Replacements in a nanobody against a PadR family regulator

The starting design is a nanobody modelled against a PadR family transcriptional regulator from Rummeliibacillus.

Target: MSKHLNRKQSRHLPAFILLFLRKQKLYGSQILEIFQTIKPKSMQVDGGGIYRVLRELEEEGFVSSEWITEGEGRPKRIYEINESGLQELDKWYEDILGRKQMLDYFIEKYEEGQKGDGNE

Starting nanobody: EVQLVESGGGLVQPGGSLRLSCAASGFTSSNIMYAWFRQAPGKEREFVAESLSPDNISYGASVVGRFTMSRDDSKNTVYLQMNSLRAEDTAVYYCAAMDLNEDKGGFAYWGQGTLVTVSS

Computed backbone of the complex, before any changes:
């Protein structure tokens, strides 16, 4: 009997958004598009979540935004990371590095069991 | 078919107040961001306010502290309370919406607008 747990991983959404914005200014729709391209199939990301995190990052002072209301006709908000946001991204990197080390340990121990019981 | 219909515009003296309403219909999703934009003659459209949810609202710098946006999802209605009106608030006010489950690159749905005139 196996239990299938939903492996949704949206807790690092702020870190990824800051990472994408370090490279260039982006619209919210472009951020959503990047996520749809790179996400694991088990991960769900919706536009509401992206815009909520962008709002929070701006409120915390890590990003800024500007309305673009000319050209194509549809107003869009473009986002840009600032220096405080870059420092926050560094903190996320250290946290993620620690989490990766724990996940690597899990995978290593799981794979040891797959090769048989070397400890018996 | 999605429709947005604004009402409540009119002529008002400086320092006065108006309340705009926007009746929304035809959305098949409950994940809608609403916004108010305005456009004065010969100017680009200007962001006024947006509501990601009833509890998550942000304002343009030119109106913060004077305008209050709200939404009632049970009535599919969006409101803009405009206080301490100034001559520079004279514009056509538009209700706009973005279905956060659709990737249309910005606010794709618009009302026809309601004129607010603040006599100086």
């Amino acid at each position: 009997m196996s239990k299938h747990l939903n492996r949704k991983q949206s807790r690092h959404l702020p870190a990824f958004i800051l990472l994408f914005l370090r490279k260039q200014k982006l619209y919210g729709s472009q951020i959503l598009e990047i996520f749809q391209t790179i996400k694991p199939k088990s991960m769900q990301v919706d536009g509401g979540g992206i815009y909520r995190v962008l709002r929070e990052l701006e409120e915390e002072g890590f990003v800024s935004s500007e309305w673009i209301t000319e050209g194509e006709g549809r107003p869009k908000r473009i986002y840009e990371i600032n220096e405080s946001g870059l420092q926050e991204l560094d903190k996320w990197y250290e946290d993620i590095l620690g989490r990766k080390q724990m996940l690597d340990y899990f995978i290593e121990k799981y794979e040891e069991g797959q090769k048989g019981d070397g400890n018996e | 078919e999605v429709q947005l219909v604004e009402s409540g515009g009119g002529l008002v003296q400086p320092g006065g107040s108006l309340r705009l309403s926007c009746a929304a219909s035809g959305f098949t999703s409950s994940n809608i961001m609403y916004a108010w934009f305005r456009q004065a003659p010969g100017k680009e459209r200007e962001f006024v306010a947006e509501s990601l949810s009833p509890d998550n609202i942000s304002y343009g710098a030119s109106v913060v502290g004077r305008f209050t946006m709200s939404r009632d999802d049970s009535k599919n209605t969006v409101y803009l309370q405009m206080n301490s009106l100034r001559a520079e608030d004279t514009a056509v006010y538009y209700c706009a919406a973005m279905d956060l489950n659709e990737d249309k690159g910005g606010f794709a749905y618009w009302g026809q607008g309601t004129l607010v005139t603040v006599s100086s």

All structures and binding effects here are model predictions, and experiments might show something different. Numbering is sequential along each chain, with no antibody scheme, and residues are the nanobody's unless marked as the target's.

M33, L52, M98 and L100, drawn from all three CDR loops, gather around target Y51. E50 forms salt bridges with target R55 and R77, while framework residues F37, F47 and W110 join F107 in covering target W67 and P75. Each mutant is made from the incumbent, the best design so far, and compared with it.

1. What does G to E at position 105 do, where the CDR3 glycine only grazes target S29, R74 and K76? Result: the mutant ranks about level, and the start remains the incumbent. The glutamate hydrogen-bonds to target S29 and Y51, but M98 loses contact with that tyrosine, perhaps offsetting the gain.

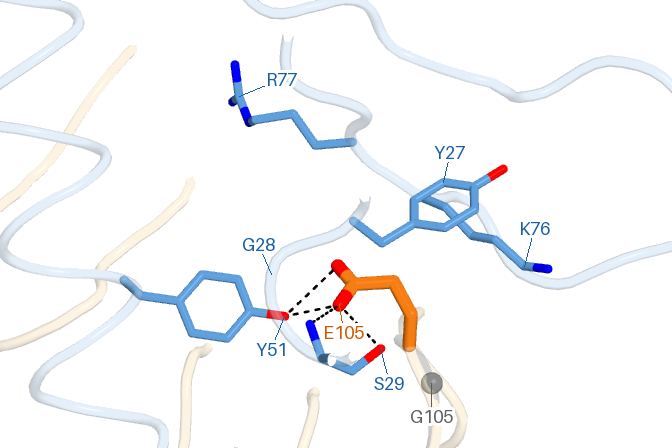
G to E at position 105 near target S29, Y51 and K76, with the old residue gray, the new orange and the target blue. Dashes in these pictures mark polar contacts in a single prediction; the text counts only contacts that most of the models share.

2. M33 in CDR1 touches target Y51, and L100 in CDR3 covers target G47, G48 and Y51. How do M to V at position 33 and L to M at position 100 fare together? Result: predicted binding is weaker. Both still reach the tyrosine, but E50 and N56 lose some contact with target R55. This pair alone cannot tell us which replacement is responsible.

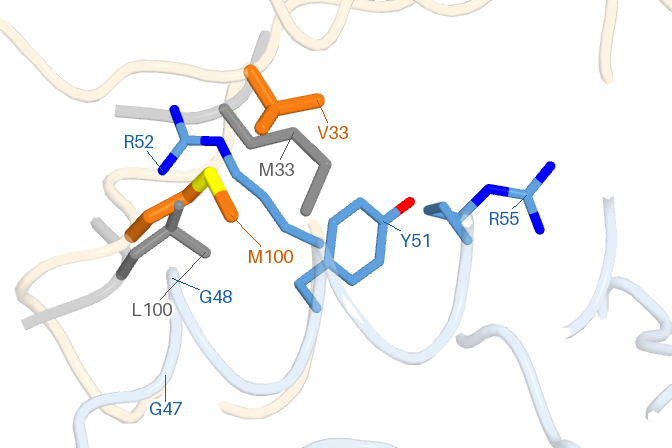
M to V at position 33 and L to M at position 100, near target G48 and Y51.

3. D103 in CDR3 brushes target S29. What about D to Q at position 103? Result: predicted binding is little changed, so aspartate stays. Glutamine reaches target L32 while S58 loses contact with target R55, possibly an even trade.

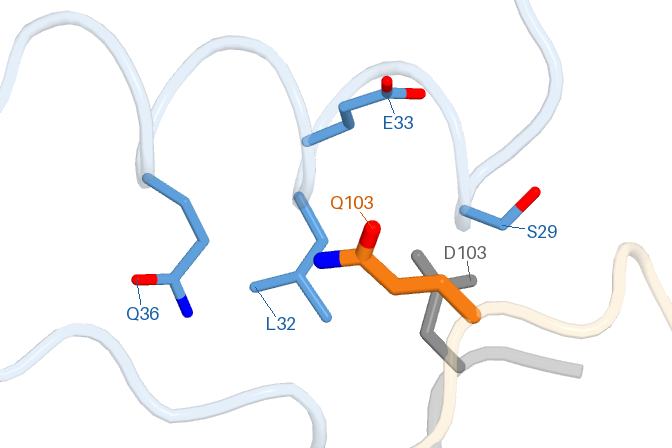
D to Q at position 103, near target S29 and L32.

4. E50 in CDR2 pairs with target R55 and R77. What follows from E to A at position 50? Result: the mutant ranks far lower, with no reliable placement on the target. Alanine cannot form salt bridges, which suggests that they anchor the complex.

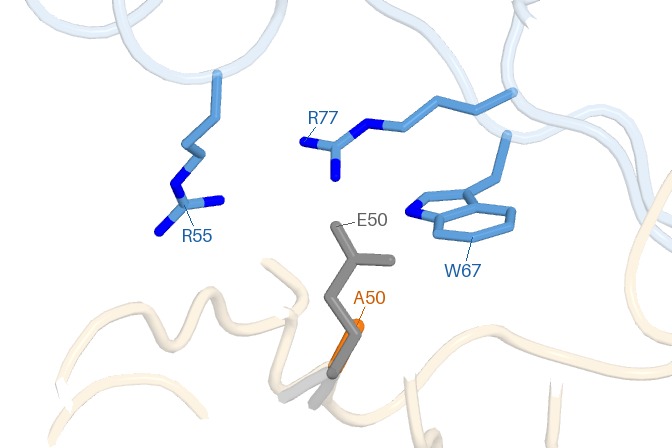
E to A at position 50, near target R55 and R77.

5. N56, like E50, engages target R55, in its case through hydrogen bonds. What of E to R at position 50 with N to T at position 56? Result: the mutant is expected to be a far weaker binder, and its position is uncertain. An arginine facing target arginines probably repels them, though the threonine may contribute.

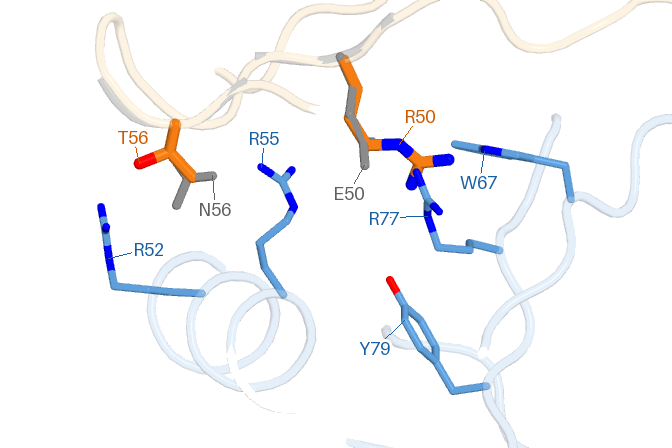
E to R at position 50 and N to T at position 56, laid onto the incumbent's pose near target R55 and R77.

6. L52 in CDR2 rests against target Y51 and R52. How does L to D at position 52 fare? Result: predicted binding is far weaker, and no convincing complex emerges. Despite the nearby arginines, this spot seems to need nonpolar surface against the tyrosine.

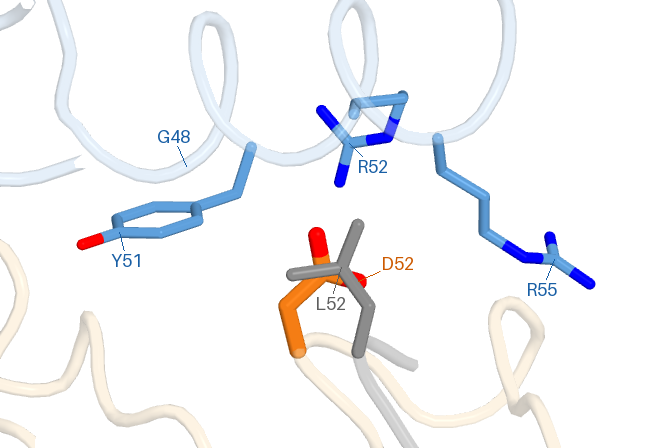
L to D at position 52, near target Y51, R52 and R55.

7. L100 lies over target G47, G48 and Y51, while D103 skims target S29. What happens with L to N at position 100 and D to N at position 103? Result: the pair ranks far lower and finds no dependable fit. Position 103 tolerates the loss of its charge in mutant 3, so the polar side chain at 100 is the likelier cause.

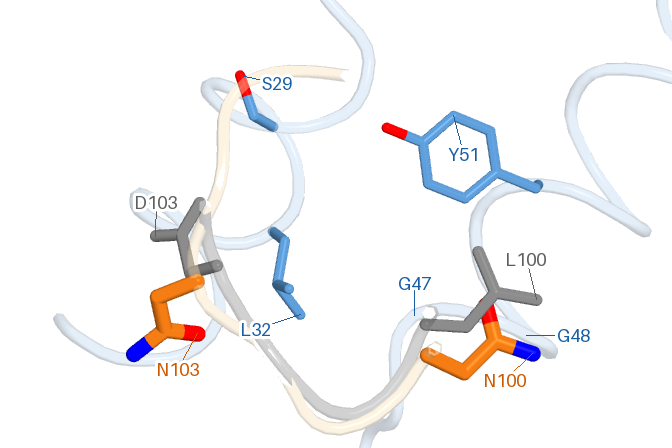
L to N at position 100 and D to N at position 103, laid onto the incumbent's pose near target S29, G48 and Y51.

8. S58 in CDR2 touches target R55, and F107 in CDR3 leans on target W67. What do S to V at position 58 and F to W at position 107 bring? Result: the mutant is predicted to bind worse. Valine keeps the arginine contact, but tryptophan hardly meets target W67, perhaps because its larger ring fits poorly.

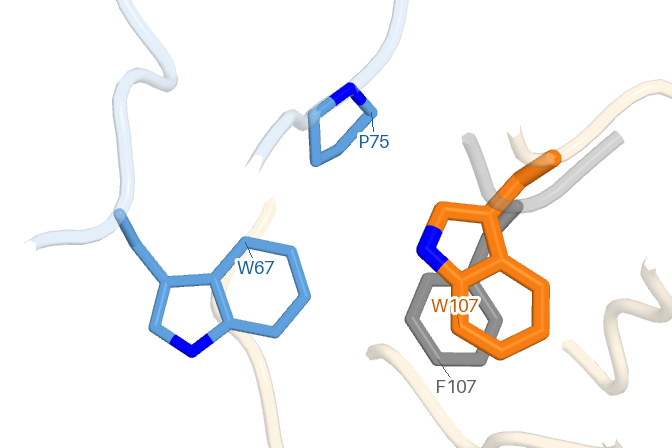
F to W at position 107, near target W67 and P75.

9. S58 sits against target R55, and the backbone of K104 in CDR3 hydrogen-bonds to target R74. What about S to E at position 58 with K to F at position 104? Result: the ranking is about the same, and neither is kept. Phenylalanine meets target S29 and L32. The glutamate forms salt bridges with target R55 and R77 but approaches target E58, whose like charge may cancel the benefit.

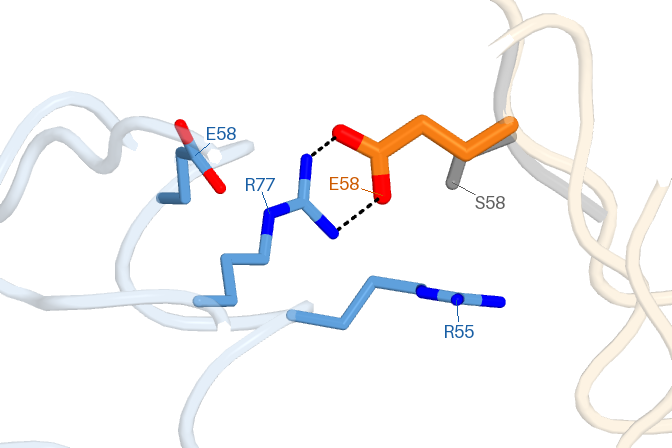
S to E at position 58, near target R55, E58 and R77.

10. What does F to W at position 107 do alone, replacing the ring that meets target W67? Result: predicted binding is far weaker, with no trustworthy bound arrangement. Excess bulk is again plausible, though the contacts do not explain why the loss is milder alongside V58.

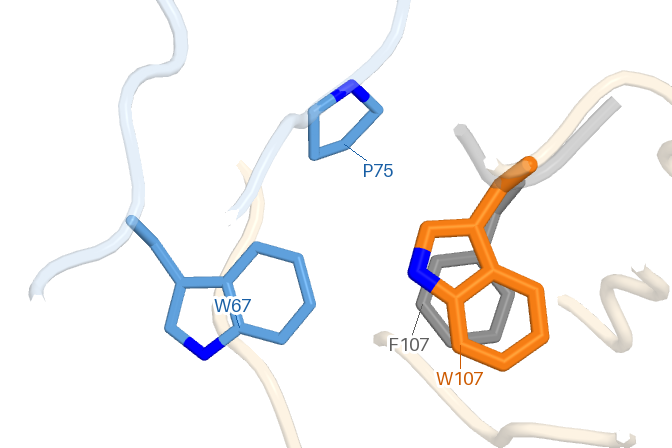
F to W at position 107 alone, near target W67 and P75.

11. M33 lies against target Y51. How does M to I at position 33 compare? Result: it ranks far lower and cannot be placed with confidence. Isoleucine, like valine in mutant 2, branches close to the backbone, so this site may prefer a slender, flexible chain.

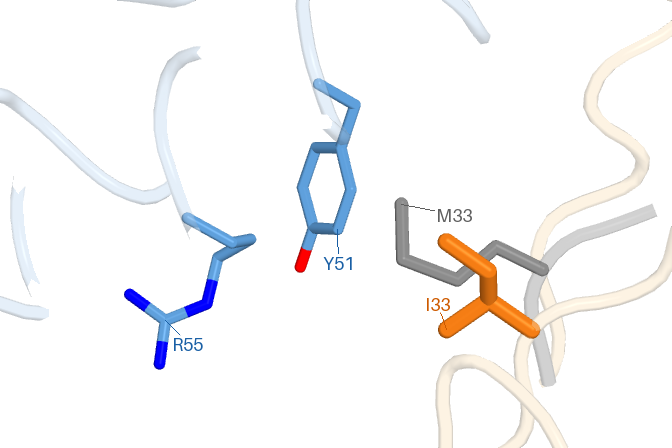
M to I at position 33, near target Y51 and R55.

12. L100 covers target G47, G48 and Y51, and G105 lightly touches target S29, R74 and K76. What comes of L to R at position 100 with G to I at position 105? Result: the mutant is predicted to bind far worse, and its docking is unresolved. A buried charge or a crowded loop could be responsible.

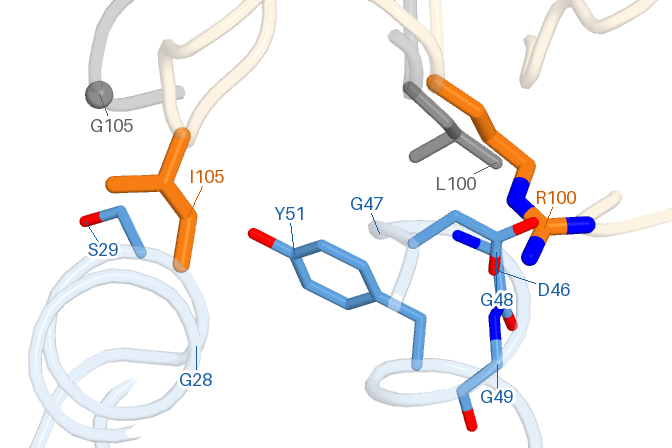
L to R at position 100 and G to I at position 105, laid onto the incumbent's pose near target S29, G48 and Y51.

13. What does L to M at position 100 do by itself, where leucine meets target G47, G48 and Y51? Result: the mutant ranks higher and becomes the incumbent. Methionine lies against target G48 and Y51, and neighbouring N101 gains a hydrogen bond to the backbone of target G47. An unbranched nonpolar chain may let the loop settle against these glycines. This also points to V33 as the liability in mutant 2.

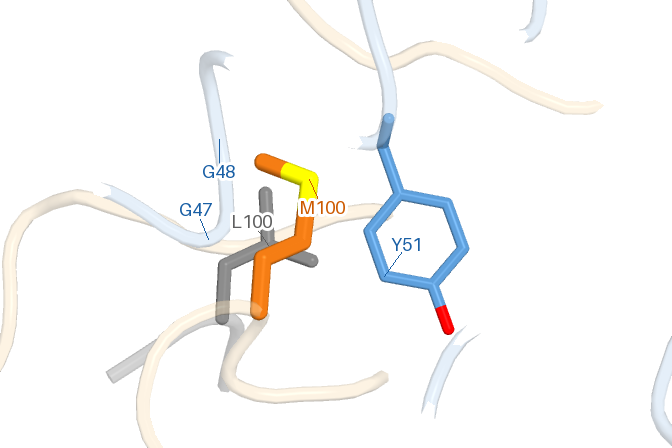
L to M at position 100, near target G47, G48 and Y51.

14. N101 now hydrogen-bonds to target G47. What about N to L at position 101? Result: predicted binding is weaker, so asparagine stays. Leucine touches target D46, but a nonpolar contact with an acidic residue probably cannot repay the lost bond.

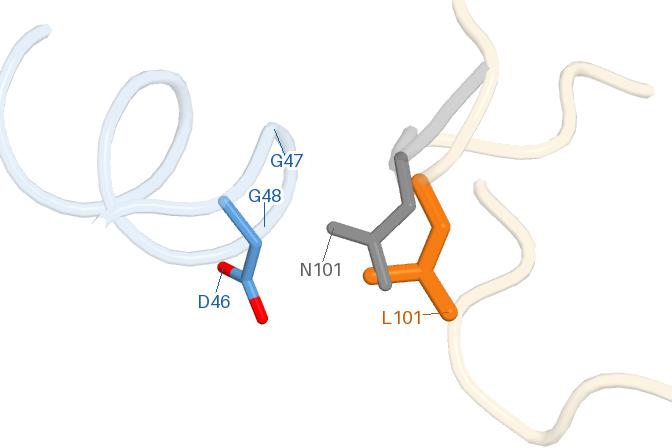
N to L at position 101, near target D46 and G47.

15. M98 in CDR3 presses on target Y51, while G105 grazes target S29, R74 and K76. How do M to I at position 98 and G to Q at position 105 fare? Result: the mutant is expected to be a far weaker binder. Glutamine hydrogen-bonds to target K76, but isoleucine scarcely reaches target Y51, and S58 loses a hydrogen bond that it makes to target R55 in the incumbent. Poorer cover of the tyrosine may matter, though neither replacement is tested alone.

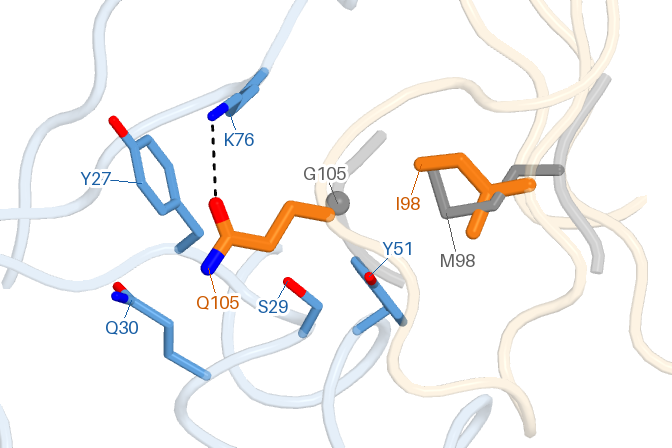
M to I at position 98 and G to Q at position 105, near target Y51 and K76.

16. M98 meets target Y51, and F107 touches target W67 while sharing a backbone hydrogen bond with target P75. What of M to L at position 98 with F to L at position 107? Result: the pair is predicted to bind better and becomes the incumbent. The leucines preserve those contacts, while A108 loses touch with target R74. The contacts do not explain the gain, and neither replacement can claim it alone.

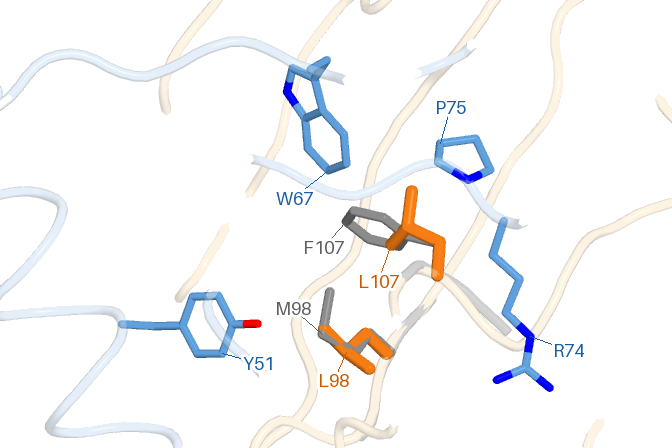
M to L at position 98 and F to L at position 107, near target Y51, W67 and P75.

The best design is mutant 16, which carries L98, M100 and L107, all in CDR3. It ranks far higher than the start, and its interface is predicted with moderate confidence.

Final nanobody: EVQLVESGGGLVQPGGSLRLSCAASGFTSSNIMYAWFRQAPGKEREFVAESLSPDNISYGASVVGRFTMSRDDSKNTVYLQMNSLRAEDTAVYYCAALDMNEDKGGLAYWGQGTLVTVSS

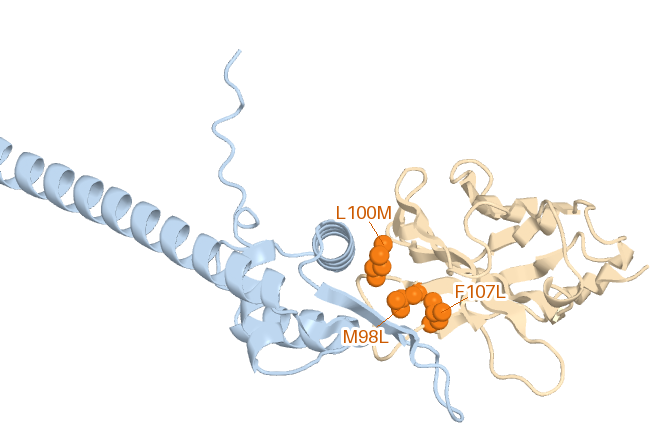
The final complex, with the target pale blue, the nanobody pale orange and the replaced side chains as orange spheres.

What does this target want from a binder? The predictions favor nonpolar side chains around target Y51 and the nearby glycines, supplied by M33, L52, L98 and M100. They favor an acid at position 50 facing target R55 and R77, and a hydrogen-bond donor at 101 for the backbone of target G47. Target W67 and P75 are covered by the framework aromatics, which go untested, and by a moderately sized nonpolar residue at 107.

The predictions disfavor removing the acid at 50, or placing aspartate at 52, isoleucine at 33, leucine at 101 or tryptophan at 107. Paired replacements also cast doubt on polar or charged residues at 100 and isoleucine at 98. Added contacts at positions 103 to 105 bring no clear predicted gain, so the fit of the central side chains appears to matter more than extra contacts at the rim.